The target is a minor capsid protein from Ligilactobacillus, or possibly one domain of it. The site spans a helix, a strand and nearby loops, and mixes hydrophobic with acidic side chains.

Target sequence: MIDLEERLQEAITSANLDLPTELYSGYLSGLDTPELRLMLLPGSQTIEEDMVGNKTRQFLAEVRMRDDDESRIQDTLYKIASFLDSEAFNLQSGNSSFTFTDLTITDFPHLIYADEGGKLIYTLDFSLTVDTYANGKD

Starting binder, a nanobody (VHH): EVQLQASGGGLVQPGGSLRLSCAASGIDFSLFNFSWYRQAPGKQREVVATITSFGNTFYQDSVEGRFTISRDMAKNTVYLQMNSLKPEDTAVYFCNARRAFRRGLRYWGQGTQVTVSS

In silico complex, binder last:
């Protein structure tokens, strides 16, 4: 089992970004503000595969934030984007299921939903490129 | 032409301090992430401290609390203030500039030697 999402959540949480709420994996519940969620989207794109089944794979990920304070959303998601882009960001699998090679911000923080009650949802979208190994059971 | 000019290394006793400087030219300084790396003999080069284009700073665990990365936007210069130096901090230190959000656009300065010994 690839532990990419768990390592990603841990990396962001441990980076001392002074986030206004806890970052949990999964979908926004819609019950809280501020609410911050990380999701590794289902599926991946295989970019390259060798003769023994080792693969270079690209995963899509998003960090979504729900809040009624737009400045707080912008500040929070840009701090996360800045960290993900920094040389301090690295991922190391805890079970040897992947090797992290690259991250690209695909969409900077932007609004995807606004309701009549003043709640806003923004998303930060990015891709992760990793190597996976045939003996690791993909 | 892009140039990163690193300086400030030297010999210091344990517990001492040094300040490294990295003067940048030929880039829009505000758009870059800056990092200090170090490489001890026989070891891989490792990142020690980073300041992003947004001003956020990050440190390797072994130096946090002792080293401070900063920048002077008017002088286009990045600094590494190194306090409470230990023999294990002995290495060649390099500054690096990378265009924020463009991982392929990066530049290296020349190394500066830091030696911590009795």
């Amino acid at each position: 089992m690839i532990d990419l999402e768990e390592r990603l959540q841990e990396a962001i949480t441990s980076a001392n970004l002074d986030l206004p709420t806890e970052l949990y994996s999964g979908y926004l519940s819609g019950l809280d503000t501020p609410e911050l969620r990380l999701m590794l989207l289902p599926g991946s794109q295989t970019i390259e595969e060798d003769m023994v089944g080792n693969k270079t794979r690209q995963f899509l990920a998003e960090v979504r934030m729900r809040d009624d304070d737009e400045s707080r959303i912008q500040d929070t998601l840009y701090k996360i984007a800045s960290f993900l882009d920094s040389e301090a960001f690295n991922l190391q699998s805890g079970n040897s299921s992947f090797t992290f090679t690259d991250l690209t911000i695909t969409d900077f923080p932007h609004l995807i939903y606004a309701d009549e009650g003043g709640k806003l949802i923004y998303t930060l979208d990015f891709s992760l490129t990793v190597d996976t190994y045939a003996n690791g059971k993909d | 032409e892009v140039q990163l000019q690193a300086s400030g290394g030297g010999l210091v006793q344990p517990g001492g301090s040094l300040r490294l400087s990295c003067a940048a030219s030929g880039i829009d300084f505000s758009l870059f992430n800056f990092s200090w790396y170090r490489q001890a003999p026989g070891k891989q080069r490792e990142v020690v401290a980073t300041i992003t284009s947004f001003g956020n700073t990050f440190y390797q665990d072994s130096v946090e609390g002792r080293f401070t990365i900063s920048r002077d936007m008017a002088k286009n210069t990045v600094y590494l203030q190194m306090n409470s130096l230990k023999p294990e901090d002995t290495a060649v230190y390099f500054c690096n500039a990378r265009r924020a959000f463009r991982r392929g656009l990066r530049y290296w300065g020349q190394g500066t030697q830091v030696t911590v010994s009795s």

Residues are numbered sequentially along each chain, not by an antibody scheme. All structures are predicted, and each effect comes from comparing computed interfaces rather than from measurement. Each candidate alters the baseline, the best design up to that point.

## Candidate 1: F101T

Binder Phe101, in CDR3, lies against target Ala81, Asp85, Ile105 and Phe108, and its backbone hydrogen-bonds to Asp85. Threonine is predicted to destabilize the complex greatly. No reliable pose emerges; a short polar side chain probably cannot cover this largely hydrophobic patch.

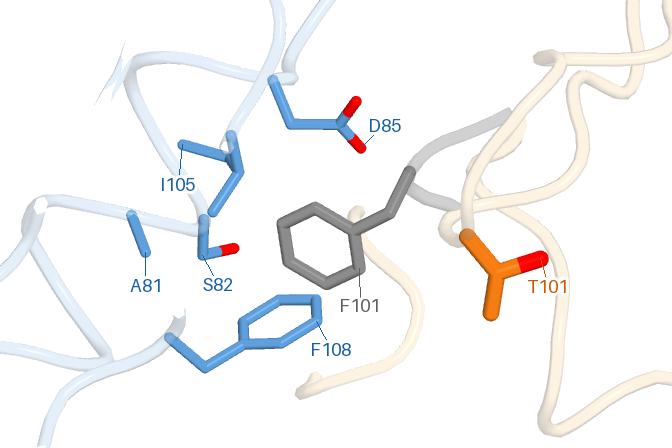
F101T overlaid on the baseline pose, with the old side chain gray, the new one orange, and target residues including Ala81, Ile105 and Phe108 blue. The close-ups each come from a single predicted structure, whose polar contacts are dashed; the text goes by what most predictions agree on, which may be fewer bonds.

## Candidate 2: F101Y

This change adds a hydroxyl to the same ring, beside target Ile105 and Phe108. It is computed to be highly unfavorable. The binder cannot be placed with confidence, suggesting that the patch lacks room or a partner for the hydroxyl.

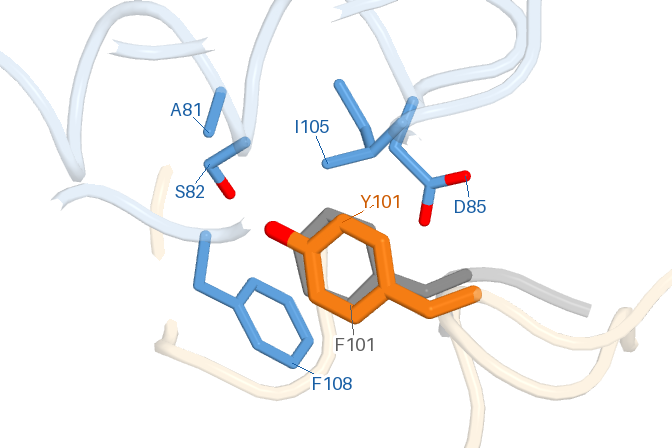
F101Y with target Ala81, Asp85, Ile105 and Phe108.

## Candidate 3: R103K

Arg103 of CDR3 forms a salt bridge with target Asp102 and hydrogen-bonds to the target backbone at Leu84 and Leu103. Lysine is predicted to strengthen binding and enters the baseline. It keeps the salt bridge and the Leu103 bond, loses the Leu84 bond, and rests against Asp102, while binder Arg106 gains a salt bridge to target Glu87. The smaller cationic group may fit better beside the strand.

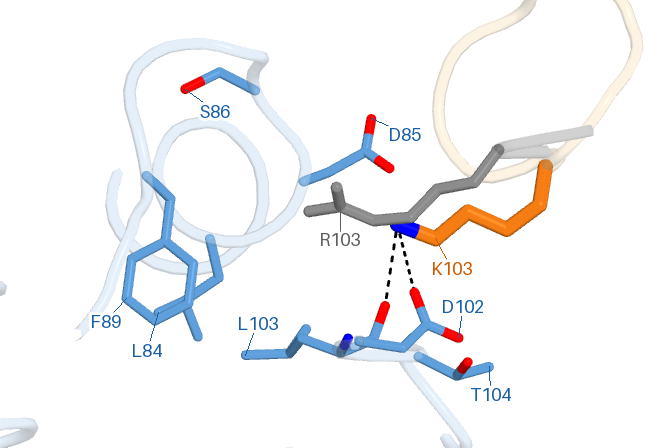
R103K with target Leu84, Asp102, Leu103 and their neighbors.

## Candidate 4: T52V

Thr52 of CDR2 sits against target Ser82 and hydrogen-bonds to it. Valine is predicted to be beneficial and is carried forward. It only grazes target Ser82 and Ser86, and binder Asn33 loses its hydrogen bond to target Asp85. These contacts do not explain the gain, although a methyl may cost less to shield from water than a hydroxyl.

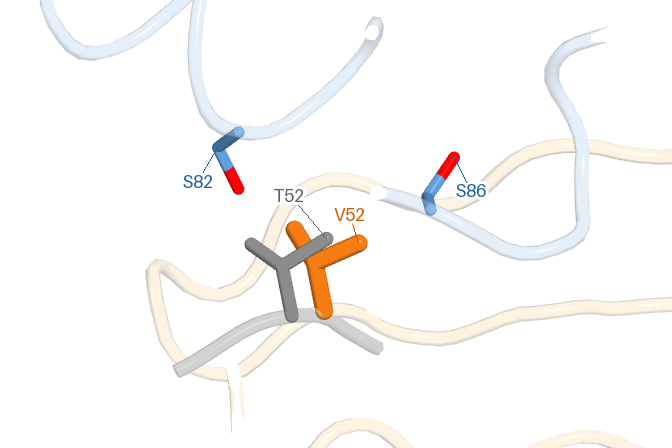
T52V with target Ser82 and Ser86.

## Candidate 5: F54I

In the baseline, Phe54 of CDR2 leans on target Tyr78. The isoleucine candidate is superior by the score and becomes the baseline. Ile54 instead meets target Lys79 and Ser82, and binder Val52 now settles against Ser82. A smaller hydrophobic side chain plausibly lets CDR2 sit closer to the helix.

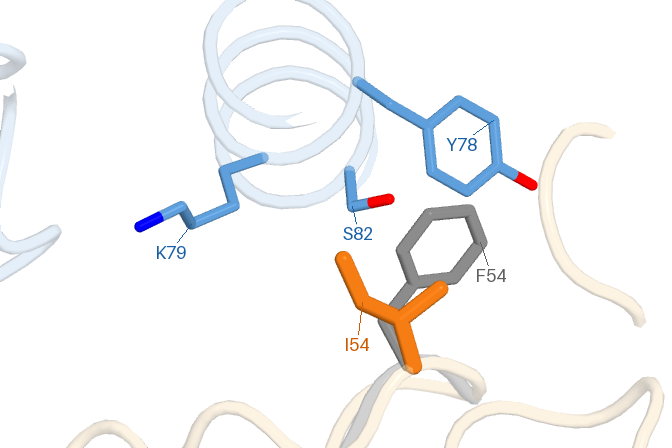
F54I with target Tyr78, Lys79 and Ser82.

## Candidate 6: F101K

Binder Phe101 now contacts target Ser82 as well as Ala81, Asp85, Ile105 and Phe108. Lysine is predicted to be strongly deleterious. There is no dependable pose to inspect, but any attraction to Asp85 apparently fails to compensate for losing the ring's hydrophobic surface.

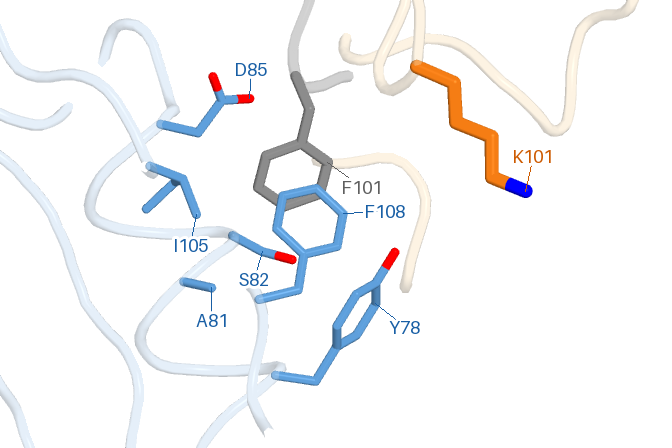
F101K overlaid on the baseline pose, near target Asp85, Ile105 and Phe108.

## Candidate 7: V52T

This change returns binder Val52, which rests on target Ser82, to threonine. The reversion is predicted to weaken binding, so valine stays. Thr52 regains its hydrogen bond to Ser82, but that bond may not repay the cost of stripping water from the hydroxyls. With either Phe54 or Ile54 in the binder, the predictions prefer valine.

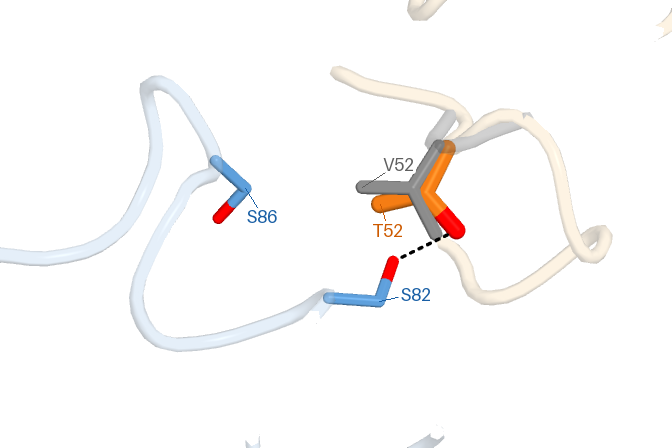
V52T with target Ser82 and Ser86.

## Candidate 8: N33L

Asn33 of CDR1 makes only glancing contact with target Asp85, Ser86 and Glu87. Leucine is computed to be unfavorable and is not kept. It remains marginal to Asp85 and Glu87. Binder Ser35, Tyr37 and Val47 gain contact with Glu87, while binder Phe58 loses target Ala88. A nonpolar group may suit these acidic surroundings poorly and shift the binder.

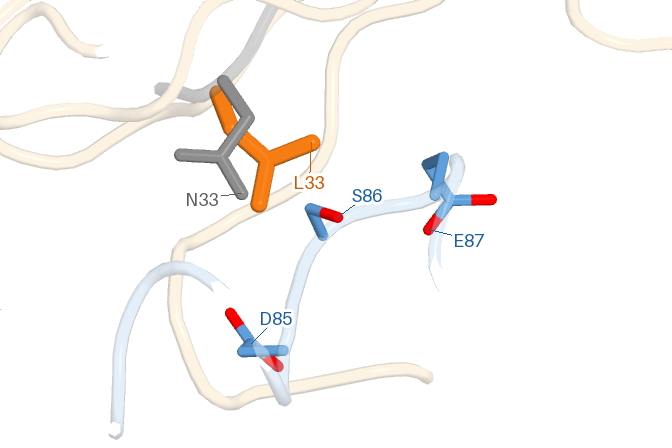
N33L with target Asp85, Ser86 and Glu87.

## Candidate 9: F101V

Valine replaces the binder ring that reaches from the target helix to Ile105 and Phe108. By the score, this candidate is far inferior. It yields no trustworthy pose. Hydrophobicity alone seems insufficient here, and the reach and flat face of phenylalanine probably matter.

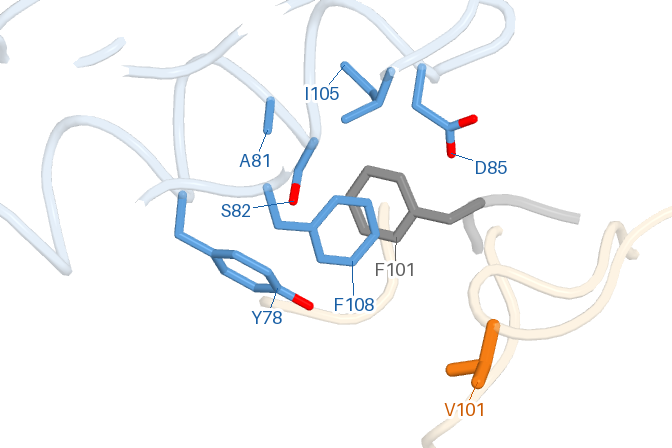
F101V overlaid on the baseline pose, near target Ala81, Ile105 and Phe108.

## Candidate 10: I54T

Binder Ile54 lies against target Lys79 and Ser82. Threonine is predicted to destabilize the complex, and isoleucine is retained. Thr54 merely brushes Ser82, and binder Val52 also loses its packing there. The smaller, more polar side chain likely offers too little surface to seat CDR2 on the helix.

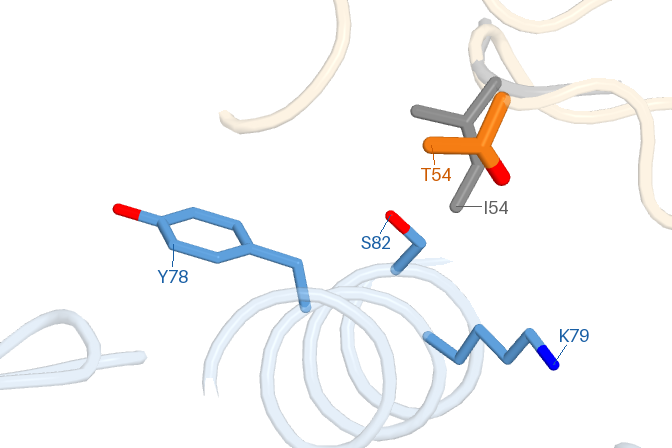
I54T with target Tyr78, Lys79 and Ser82.

## Candidate 11: R98H

Arg98 of CDR3 forms salt bridges with target Asp85 and Glu87, hydrogen-bonds to the Asp85 backbone and lies along Glu87. Histidine is predicted to be deleterious. Both His98 and binder Tyr37 hydrogen-bond to Glu87, but the salt bridges disappear. Shorter and mostly uncharged, histidine presumably cannot link these acids.

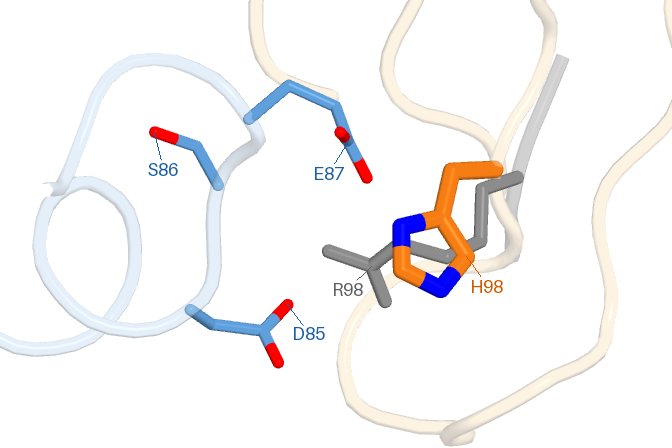
R98H with target Asp85, Ser86 and Glu87.

## Candidate 12: V52Y

Tyrosine replaces binder Val52, which contacts target Ser82. The change is predicted to weaken binding sharply. The binder's placement becomes uncertain, possibly because the space against the helix is too tight for an aromatic ring.

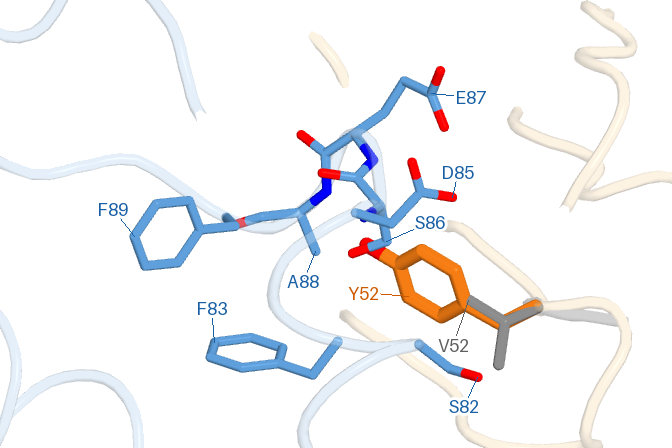
V52Y overlaid on the baseline pose, near target Ser82, Phe83 and Ser86.

## Candidate 13: R98N

This change puts a neutral amide in place of binder Arg98, the partner of target Asp85 and Glu87. The candidate is inferior by the score. Asn98 only packs against Glu87, which gains a hydrogen bond from binder Tyr37 and a salt bridge from binder Arg106. These additions apparently cannot replace arginine's hold on both acids.

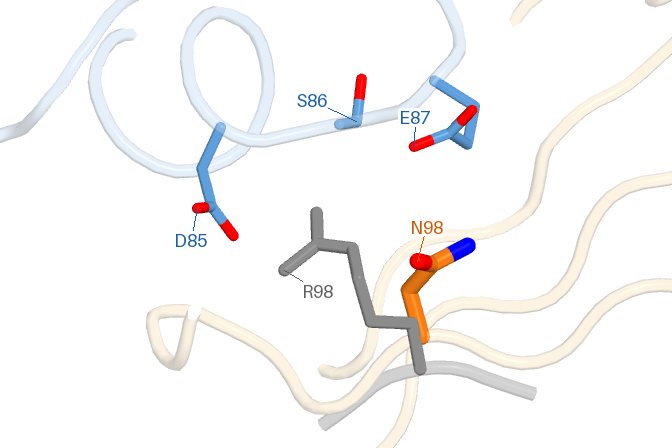
R98N with target Asp85, Ser86 and Glu87.

## Candidate 14: V52S

Binder Val52, seated on target Ser82, becomes serine. This is computed to be very unfavorable. Ser52 scarcely reaches Ser82, although binder Phe58 gains contact with target Ser86. Serine both adds polarity and gives up the branched shape that threonine keeps, which may explain its larger penalty.

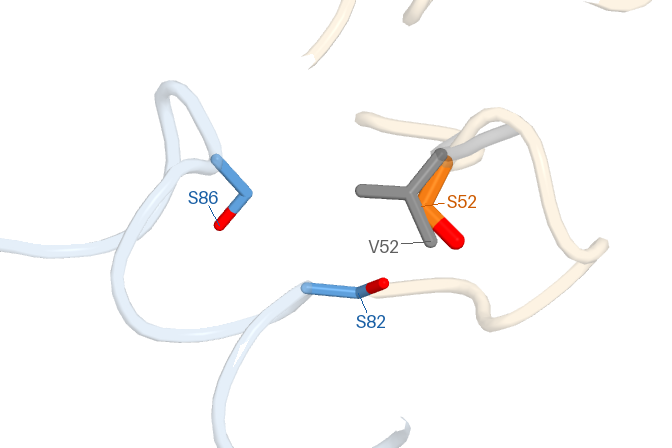
V52S with target Ser82 and Ser86.

## Candidate 15: R98Y

Tyrosine takes the place of binder Arg98 beside target Asp85 and Glu87. It is predicted to destabilize the complex severely. No convincing pose results; the rigid ring may add a steric problem to the loss of charge.

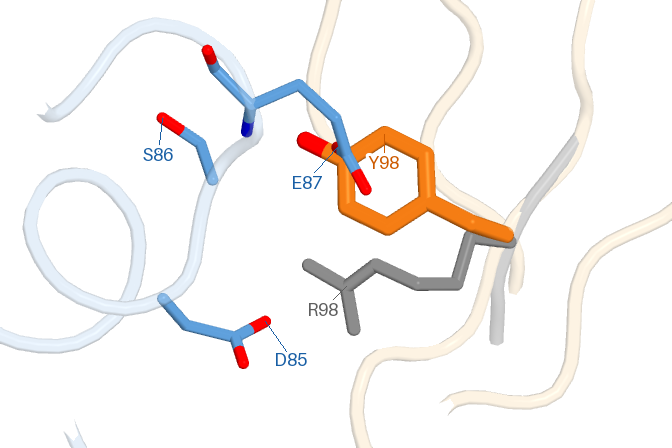
R98Y overlaid on the baseline pose, near target Asp85, Ser86 and Glu87.

## Candidate 16: R98G

Glycine removes the binder side chain that pairs with target Asp85 and Glu87. The change is predicted to weaken binding, and the baseline stands. Gly98 makes no consistent target contact, while binder Ser35 and Tyr37 engage Glu87. The penalty is smaller than with tyrosine, perhaps because a gap lets neighbors compensate in part.

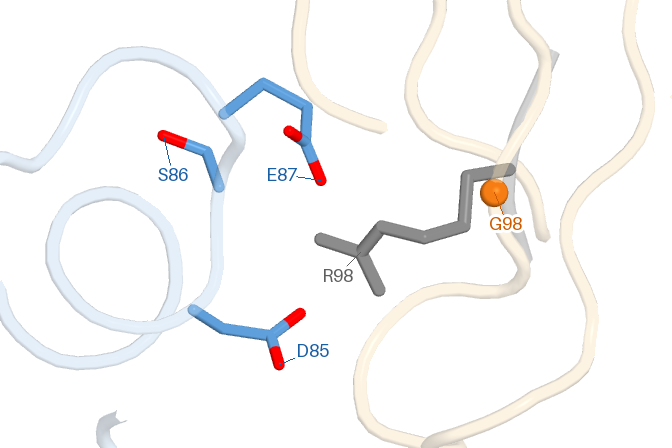
R98G with target Asp85, Ser86 and Glu87.

## The resulting design and the target's preferences

The best design carries R103K/T52V/F54I and is far superior to the start by the score, with a confidently predicted interface.

Final sequence: EVQLQASGGGLVQPGGSLRLSCAASGIDFSLFNFSWYRQAPGKQREVVATIVSIGNTFYQDSVEGRFTISRDMAKNTVYLQMNSLKPEDTAVYFCNARRAFRKGLRYWGQGTQVTVSS

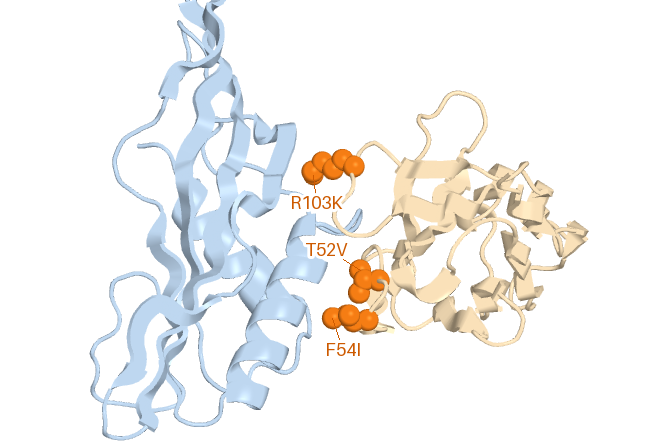
The final complex, with the target pale blue, the binder pale orange, and the side chains changed by R103K/T52V/F54I as orange spheres.

The predictions favor a CDR3 with an aromatic anchor flanked by positive charges. Binder Phe101 covers the target patch around Ala81, Ile105 and Phe108, where threonine, valine, lysine and even tyrosine are strongly disfavored. Binder Arg98 spans target Asp85 and Glu87 and outperforms every replacement tried. At binder position 103, lysine is preferred to arginine for pairing with target Asp102.

In CDR2, the predictions favor compact, branched, nonpolar side chains: Val52 against target Ser82, and Ile54 against target Lys79 and Ser82. Binder Phe58 adds packing with target Ala15, Leu17, Phe83 and Ala88, although no candidate tests it. The predictions argue against hydroxyls or aromatic rings at binder positions 52 and 54, leucine at 33, and loss of the charge at 98, even when such a change brings a new hydrogen bond.